# Reading a Nanobody's Grip on a RelE/ParE Family Toxin

## The surface under the binder

The surface covered here is a patch of helix and strand, oily in the middle and acidic around much of its edge. It belongs to a type II toxin-antitoxin system toxin of the RelE/ParE family, from the Terrabacteria group. The binder is a nanobody, a single antibody domain that reaches its target mainly through three loops, CDR1 to CDR3. Every structure and outcome below is a prediction model's view of the interface, not a laboratory measurement.

Target sequence: MYEIIFYDTADGKCPVQDFLDSLDSKFLAKTLRTIDLLETNGPLLREPYSKPLENGIFELRTKHGSDINRVFYFFIIGQKIILTNGIIKKTNKTPKSAIDLAKKYKTDYEWRHRNEQL

Starting binder sequence: QVQLVESGGGLVQSGDSLRLSCTASGRTFSGYWLGWYRQAPGKRRELVADIFTKSLTNYADSVKGRFTISRDNTKDTVYLQMNSLKPEDTAVYYCNAQKFKSDTHYWGKGTQVTVSS

This is the structural model for those sequences.
Amino acid sequence: MYEIIFYDTADGKCPVQDFLDSLDSKFLAKTLRTIDLLETNGPLLREPYSKPLENGIFELRTKHGSDINRVFYFFIIGQKIILTNGIIKKTNKTPKSAIDLAKKYKTDYEWRHRNEQL
Amino acid sequence: QVQLVESGGGLVQSGDSLRLSCTASGRTFSGYWLGWYRQAPGKRRELVADIFTKSLTNYADSVKGRFTISRDNTKDTVYLQMNSLKPEDTAVYYCNAQKFKSDTHYWGKGTQVTVSS
């Protein structure tokens, strides 16, 4: 089992929690079930639910009708998964801006927590 | 130091309304369920309501339709609006923060709510 942790910015915002708040109830329920699969399987989670991207960033995918949402995440030591940000796109191609934001959040998280989890 | 501080408890009459608030300090609670439990004398502590997002909330059956939970993440504060109070709602009300998908809980010290007939 992996621990799911929501990334928060230095000023206290939580992008994934805000993203989840934007979803209707059915899409939210499916997204929570996909996060359950991530918690259970960790790095073993594969397509269609998970795809590795770059710089240690992964995307978690949830489909609801014609909509696909993506929640980005990375692993840290101690069987922990940090969820960074989420988006909704109707296309299969993940926007570079969303990946870059996930990388920025990963860097910020690692810097601010550099004296923890060691 | 993580602290949850409740306020808004007191003595009210049956049918009155009361609003509880709980403010967290020492950390942000982004990614936590925030909520309220209560414990009457001689009874087990029970969940009253909790909230993760505006659309992801749980309520005890005994309070549905009367109590409303809300949160303001910018203030790290959770609120419980309690309407149509009954003597059966008399208890110590505890603020709770539970990490998402974890058994880790933080508890407040509690605030007394007493509803007289």

Numbers simply count along each chain, so they may differ from standard antibody numbering.

In the starting model, binder Phe100 in CDR3 rests on target Ile4, Phe6 and Leu32, while binder Phe52 in CDR2 covers target Phe6. Nearby, binder Lys99 and Lys101 pair with target Glu3 and Asp36. CDR1 lies near target Asp8, Cys14 and Gln17. Which of these contacts can be altered, and how? Each trial changes the best design so far, called the reference.

## CDR1 and its neighbors

What happens when an aromatic residue in CDR1 becomes acidic, as Tyr32→Asp? Predicted binding is strongly improved, and this design becomes the reference. Tyr32 only grazes target Gln17, and Asp32 has no lasting contact at all. Elsewhere, Thr28 now rests on target Asp8, and Phe52 trades target Phe6 for Leu20 and Leu32. The contacts show a resettled interface but do not explain why Asp32 would cause it.

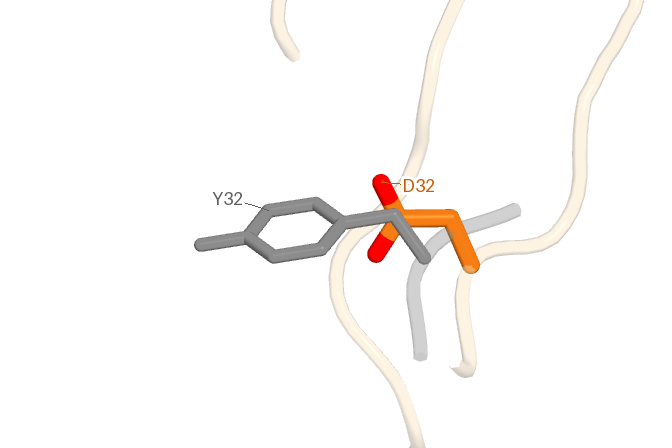
Tyr32→Asp in close-up, old side chain gray and new one orange, with no target residue close enough to be drawn. Throughout, dashed lines are the polar contacts of just the one model drawn; some don't hold up in repeat predictions, and the text doesn't count them.

Can all three loops take new side chains at once, with Ser30→Trp/Gly31→Tyr in CDR1, Leu56→Phe in CDR2 and Phe100→Lys in CDR3? The combination is strongly disfavored by the calculation, so the reference stays. Before, Ser30 hydrogen-bonds to target Asp8, Gly31 uses its backbone to bond target Gln17, Leu56 covers target Leu28, and Phe100 sits among target Ile4, Phe6, Leu32 and Ile35. After, the model finds no placement it trusts. Lys100 would bring charge to an oily site, a possible contributor, but the four effects cannot be separated.

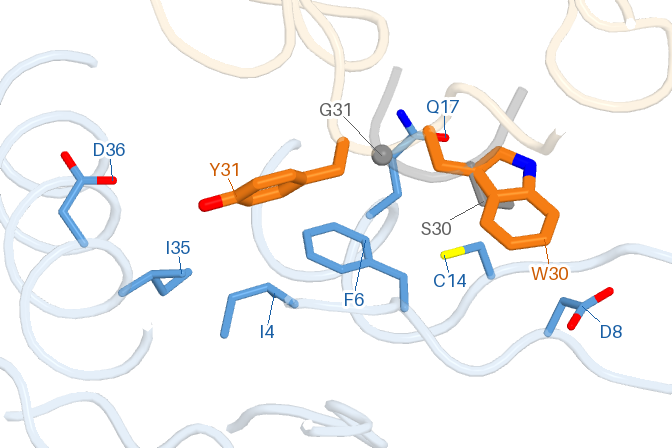
Ser30→Trp/Gly31→Tyr beside target residues including Asp8, Cys14 and Gln17.

## The oily center and the acidic edge

How does the interface respond to Phe52→Leu/Ser55→Arg in CDR2 with Lys99→Val/Phe100→Ile in CDR3? Predicted binding is greatly reduced, and the reference is kept. Phe52 had covered target Leu20 and Leu32 while its backbone bonded Gln17; Ser55 had reached the backbone of target Leu23. Lys99 had paired with target Glu3, and Phe100 had filled the oily center. No reliable pose replaces these contacts. Losing two aromatic rings may matter, though the shared outcome cannot be divided.

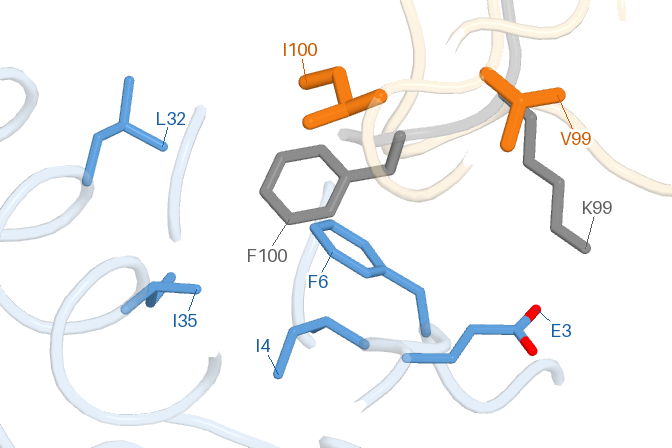
Lys99→Val/Phe100→Ile laid onto the earlier design's pose, near target Glu3, Ile4, Phe6, Leu32 and Ile35.

And if only the CDR3 residue at the acidic edge changes, Lys101→Tyr? The modelled interface deteriorates badly, leaving the reference in place. Lys101 lies against target Asp36 and Glu39 and forms salt bridges with both; with Tyr101, the model has no dependable pose. The likely reason is charge: tyrosine is normally neutral and cannot replace lysine's attraction to two acids.

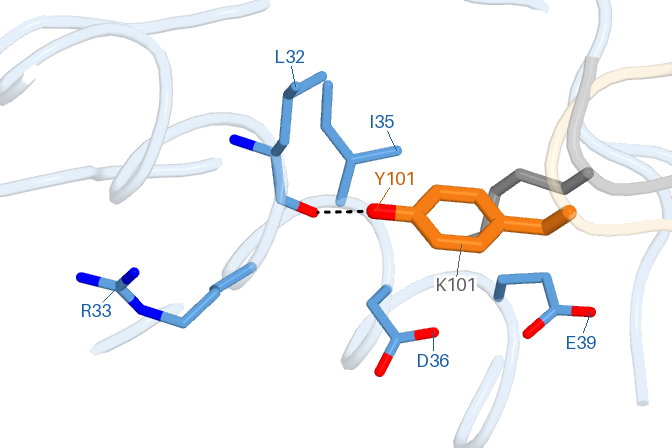
Lys101→Tyr near target Leu32, Arg33, Ile35, Asp36 and Glu39.

## Small polar contacts along the loops

What does Thr28→Ile in CDR1 do alongside Gln98→Arg/Asp103→Thr/Thr104→Val in CDR3? Predicted binding falls sharply, and the reference does not change. Thr28 had both touched and hydrogen-bonded target Asp8, whereas Ile28 has no lasting contact. The three CDR3 positions have none before or after. The whole pose shifts, costing Lys99 its salt bridge with Glu3 and loosening contacts from Phe52 and Lys101. Isoleucine's side chain cannot hydrogen-bond to Asp8, which may contribute.

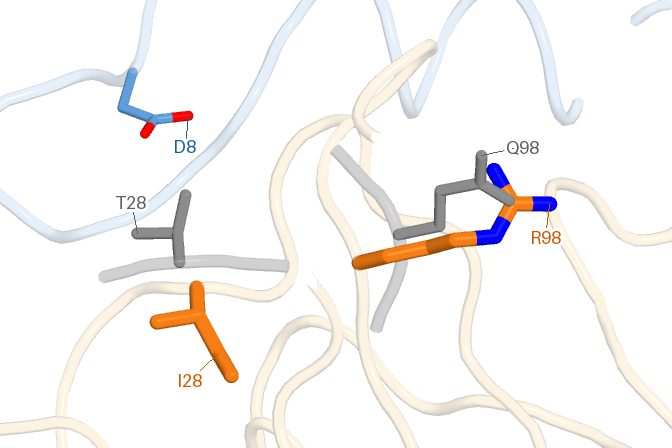
Thr28→Ile/Gln98→Arg, with target Asp8 drawn.

Would Thr28→Ile behave differently in the company of Thr53→Lys/Leu56→Lys in CDR2 and Lys99→Leu in CDR3? This set, too, is strongly disfavored by the calculation, and the reference remains. Thr53 had touched target Leu20, Asp21 and Leu28, with Leu56 also on Leu28, but the model loses confidence in any arrangement. Charged Lys56 is a poor match for oily Leu28, one plausible cost among four replacements.

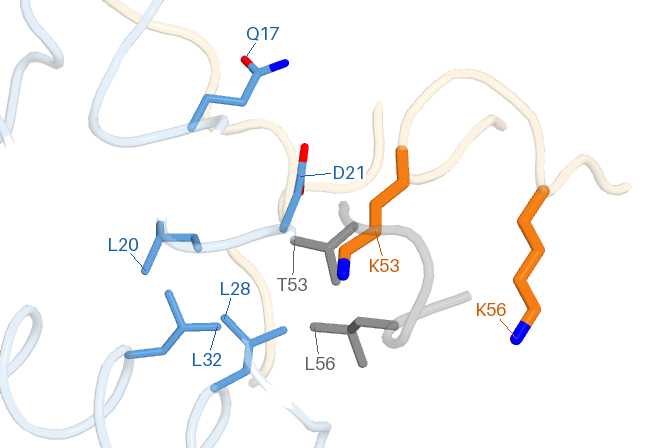
Thr53→Lys/Leu56→Lys near target Gln17, Leu20, Asp21, Leu28 and Leu32.

What if one small CDR2 side chain is simply removed, Ser55→Gly? Predicted binding is markedly reduced, so the reference holds. Ser55's side chain hydrogen-bonds to the backbone of target Leu23 and rests on target Ser25; Gly55 keeps no lasting contact. Since glycine has no side chain to make that bond, its loss is the natural inference.

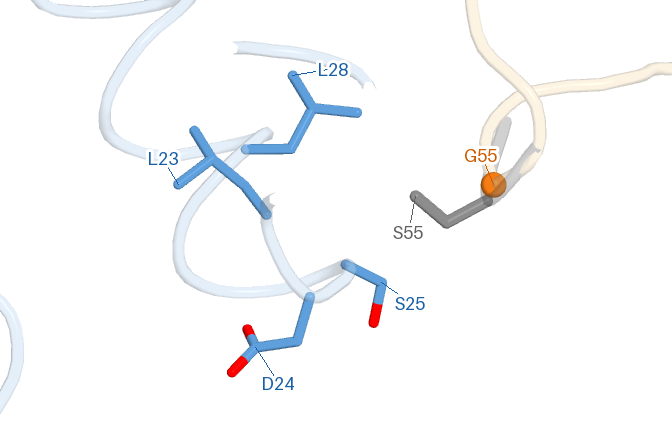
Ser55→Gly near target Leu23, Asp24, Ser25 and Leu28.

## Crowded ground between CDR1 and CDR2

Is there room for two rings, Ser30→His in CDR1 with Thr53→Phe in CDR2? The modelled interface becomes far worse, and the reference is retained. Ser30 had met target Asp8 and Cys14, while Thr53 lay over target Leu20, Asp21 and Leu28. No convincing pose holds either new side chain. Both are much larger than what they replace, so crowding is a reasonable suspicion, with the share of each unknown.

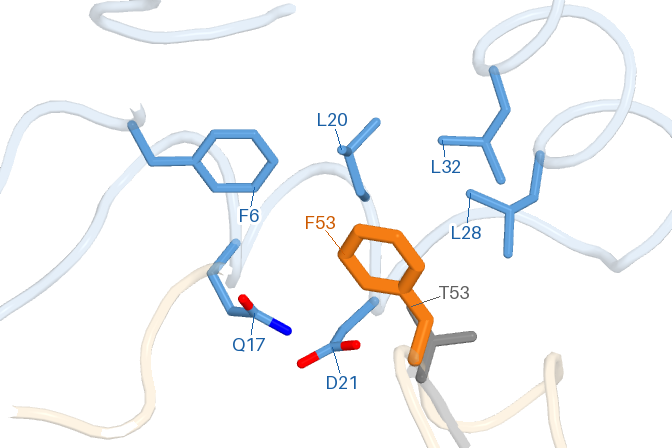
Thr53→Phe near target Phe6, Gln17, Leu20, Asp21, Leu28 and Leu32.

Does a gentler pair, Gly31→Asn in CDR1 and Phe52→Tyr in CDR2, fit the site? Predicted binding drops heavily, and the reference carries on. Both original residues bond target Gln17 through their backbones, and Phe52's ring also covers target Leu20 and Leu32. The new version yields no credible pose. Tyr52 keeps a ring but adds a polar group at an oily contact, which may count against it; Asn31's part remains open.

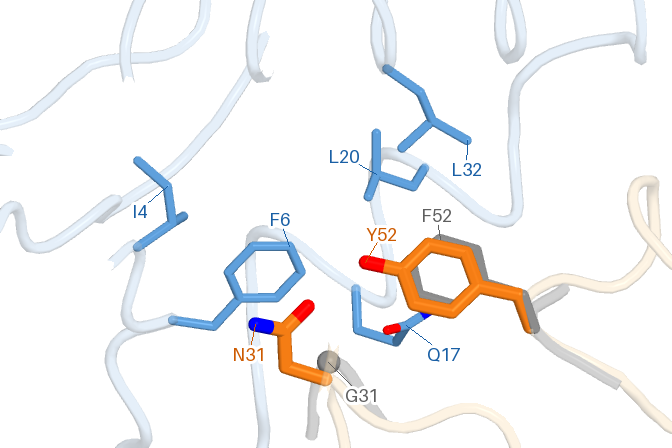
Gly31→Asn/Phe52→Tyr near target Ile4, Phe6, Gln17, Leu20 and Leu32.

How do Thr28→Tyr/Ser30→Phe in CDR1 combine with Ser55→Gln/Leu56→Ile in CDR2? The calculation rates the combination much lower, and the reference survives. The bonds from Thr28 and Ser30 to target Asp8, from Ser55 to Leu23's backbone, and the contact of Leu56 with Leu28 all lose their dependable setting. Phe30 cannot hydrogen-bond through its side chain, a possible part of the loss, but no single replacement can be blamed.

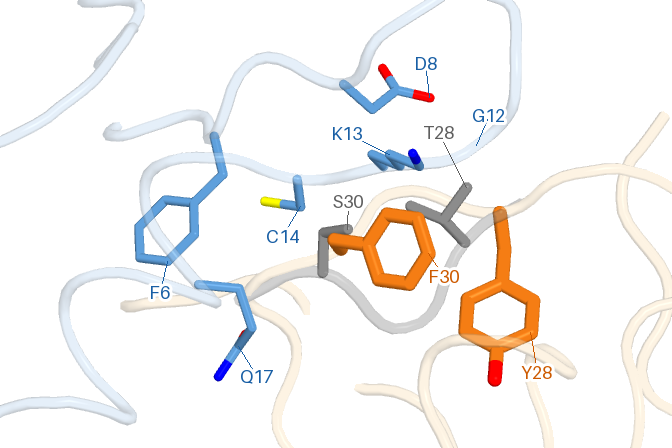
Thr28→Tyr/Ser30→Phe near target Phe6, Asp8, Gly12, Lys13, Cys14 and Gln17.

## Aromatic rings and lysines together

Can the central rings be reworked as Phe52→Pro in CDR2 and Phe100→Trp in CDR3? Predicted binding is severely reduced, with no change of reference. Phe52 had covered target Leu20 and Leu32, and Phe100 had sat against Ile4, Phe6, Leu32 and Ile35. The model cannot settle on a pose for the new pair. Proline lacks the ring that covered those leucines, a likely handicap, while the effect of the larger Trp100 stays unresolved.

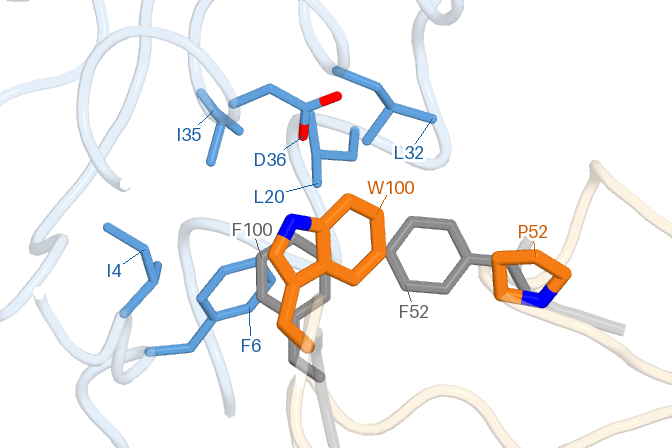
Phe52→Pro/Phe100→Trp near target Ile4, Phe6, Leu20, Leu32, Ile35 and Asp36.

What follows from Ser55→Thr in CDR2 with Lys99→Pro/Lys101→Gly/Thr104→Val in CDR3? The modelled interface worsens greatly, and the reference stands. Thr55 merely brushes target Leu28, Pro99 has no steady partner, and Gly101 scarcely meets target Met1 and Glu39. Thr104 had no lasting contact to lose. Lys54 gains contact with Asp21 and Phe100 with Asp36, but Phe52 leaves Leu20, Thr53 leaves Asp21 and Phe100 leaves Phe6. Removing two positive charges from an acidic edge is a plausible part of the cost.

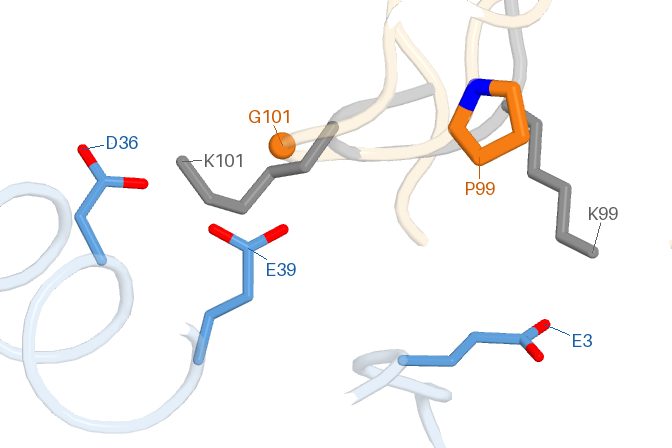
Lys99→Pro/Lys101→Gly near target Glu3, Asp36 and Glu39.

## CDR1 and the outer end of CDR3

What if CDR1 loses a side chain while CDR3 gains a charge, Ser30→Gly/Thr104→Glu? Predicted binding is improved, and the pair enters the new reference. Yet Ser30's hydrogen bond to target Asp8 disappears, Gly30 only skims Phe6, Cys14 and Gln17, and Thr28 no longer rests on Asp8. Glu104, like Thr104, has no steady contact. The listed contacts therefore do not explain the gain, nor show which replacement brings it.

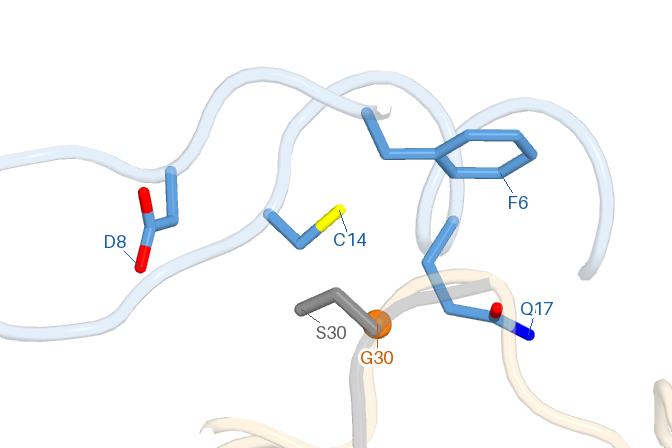
Ser30→Gly near target Phe6, Asp8, Cys14 and Gln17.

Can residues away from the main contacts matter, with Arg27→Phe/Asp32→Tyr in CDR1 and Asp103→Ser/His105→Ser in CDR3? The calculation favors this version, which becomes the reference. None of the four had a lasting contact, and only Tyr32, now restored, lightly meets target Gln17. Meanwhile Phe52 regains target Phe6 and Lys101 adds Ile4. These shifts accompany the improvement, but do not reveal which replacement drives it.

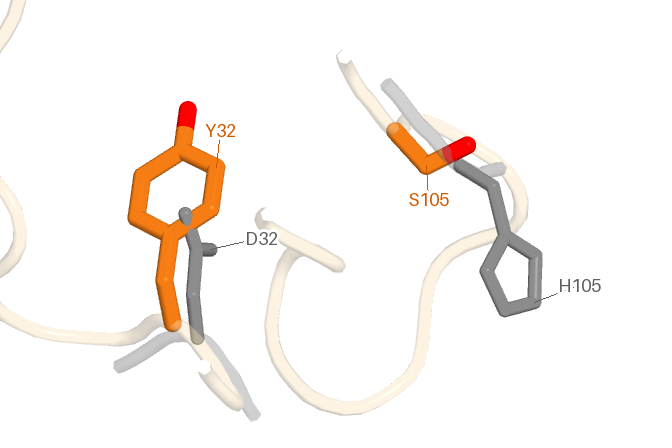
Asp32→Tyr/His105→Ser, with no target residue close enough to be drawn.

## Back to the center and the helix

Does the updated binder accept Phe29→Tyr in CDR1 with Phe52→Asn/Lys54→Leu/Leu56→Pro in CDR2? Predicted binding collapses, and the reference is unchanged. Phe29 and Lys54 had made only light contact with target Gln17 and Asp21, but Phe52 had covered Phe6 and Leu20, and Leu56 had covered Leu28. The model offers no secure pose. Polar Asn52 suits that oily surface poorly, which may contribute to the joint result.

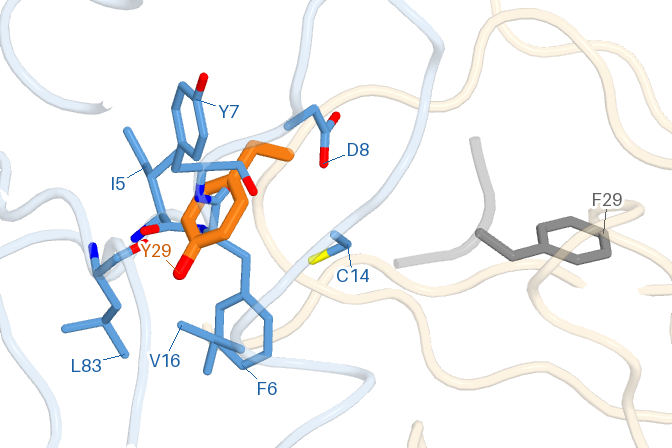
Phe29→Tyr laid onto the earlier design's pose, near target residues including Phe6, Asp8 and Cys14.

How much do two close substitutes alter, Leu56→Ile in CDR2 and Phe100→Tyr in CDR3? A great deal: the modelled interface is rated far lower, and the reference stays put. Oddly, Ile56 still rests on target Leu28, and Tyr100 still touches Ile4, Phe6, Leu32 and Ile35. The contacts at these positions do not account for the drop. Tyrosine's added polar group may be unwelcome there, but this pair cannot settle that.

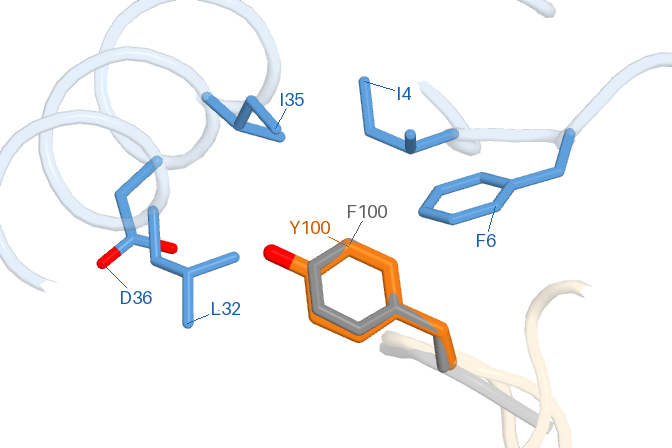
Phe100→Tyr near target Ile4, Phe6, Leu32, Ile35 and Asp36.

And what does Thr53→Tyr do by itself in CDR2? Predicted binding is strongly reduced, and the reference is not replaced. Thr53 fits against target Leu20, Asp21 and Leu28, whereas Tyr53 leaves the model without a firm pose. The much larger side chain probably fits poorly.

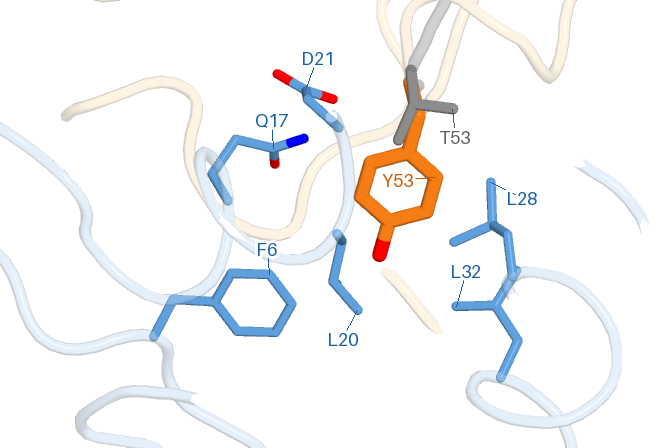
Thr53→Tyr near target Phe6, Gln17, Leu20, Asp21, Leu28 and Leu32.

The best design is thus the one completed by Arg27→Phe/Asp32→Tyr/Asp103→Ser/His105→Ser, which also keeps Gly30 and Glu104. Its predicted binding is far better than the starting design's, and its modelled interface is confident.

Final binder sequence: QVQLVESGGGLVQSGDSLRLSCTASGFTFGGYWLGWYRQAPGKRRELVADIFTKSLTNYADSVKGRFTISRDNTKDTVYLQMNSLKPEDTAVYYCNAQKFKSSESYWGKGTQVTVSS

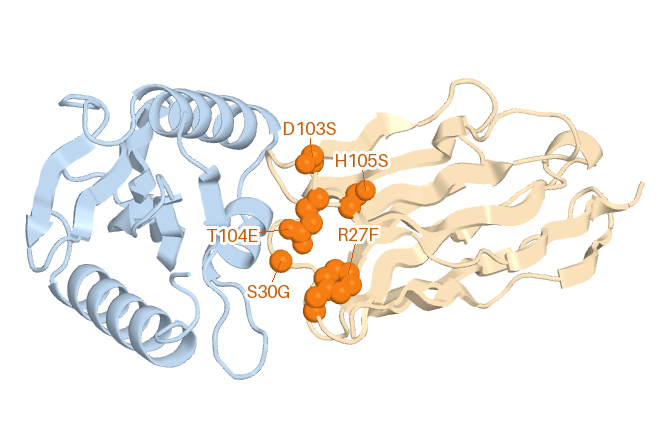
The whole final complex, target pale blue and binder pale orange, with side chains that differ from the start shown as orange spheres.

## What this target wants from a binder

The predictions favor phenylalanine at binder positions 52 and 100, facing the oily surface around target Ile4, Phe6, Leu20, Leu32 and Ile35. Every alternative tried at either position fared much worse, though always alongside other replacements. Leucine at 56, over target Leu28, has similar but equally shared support.

Lysine at 101 has firmer backing, because replacing it alone was costly: target Asp36 and Glu39 call for positive charge. Lys99 may help near target Glu3, but the evidence is mixed with other changes, and that salt bridge is not among the final design's main contacts.

Small residues matter too. Ser55 should keep its side-chain bond to the backbone of target Leu23, and Thr53 should stay compact; single replacements support both. Thr28 beside target Asp8 and Gly31 beside target Gln17 also look worth keeping, with less certainty. At position 30, glycine belongs to a favored pair, while the bulky rings tried there appear only in disfavored sets.

Position 32 gives no simple rule, since both aspartate and tyrosine appear in improved designs. The outer CDR3 positions 103 to 105 can change without losing direct contacts, but their separate effects are unknown. Above all, the predictions advise against bulk at 53, losing the side chain at 55, or giving up positive charge at 101.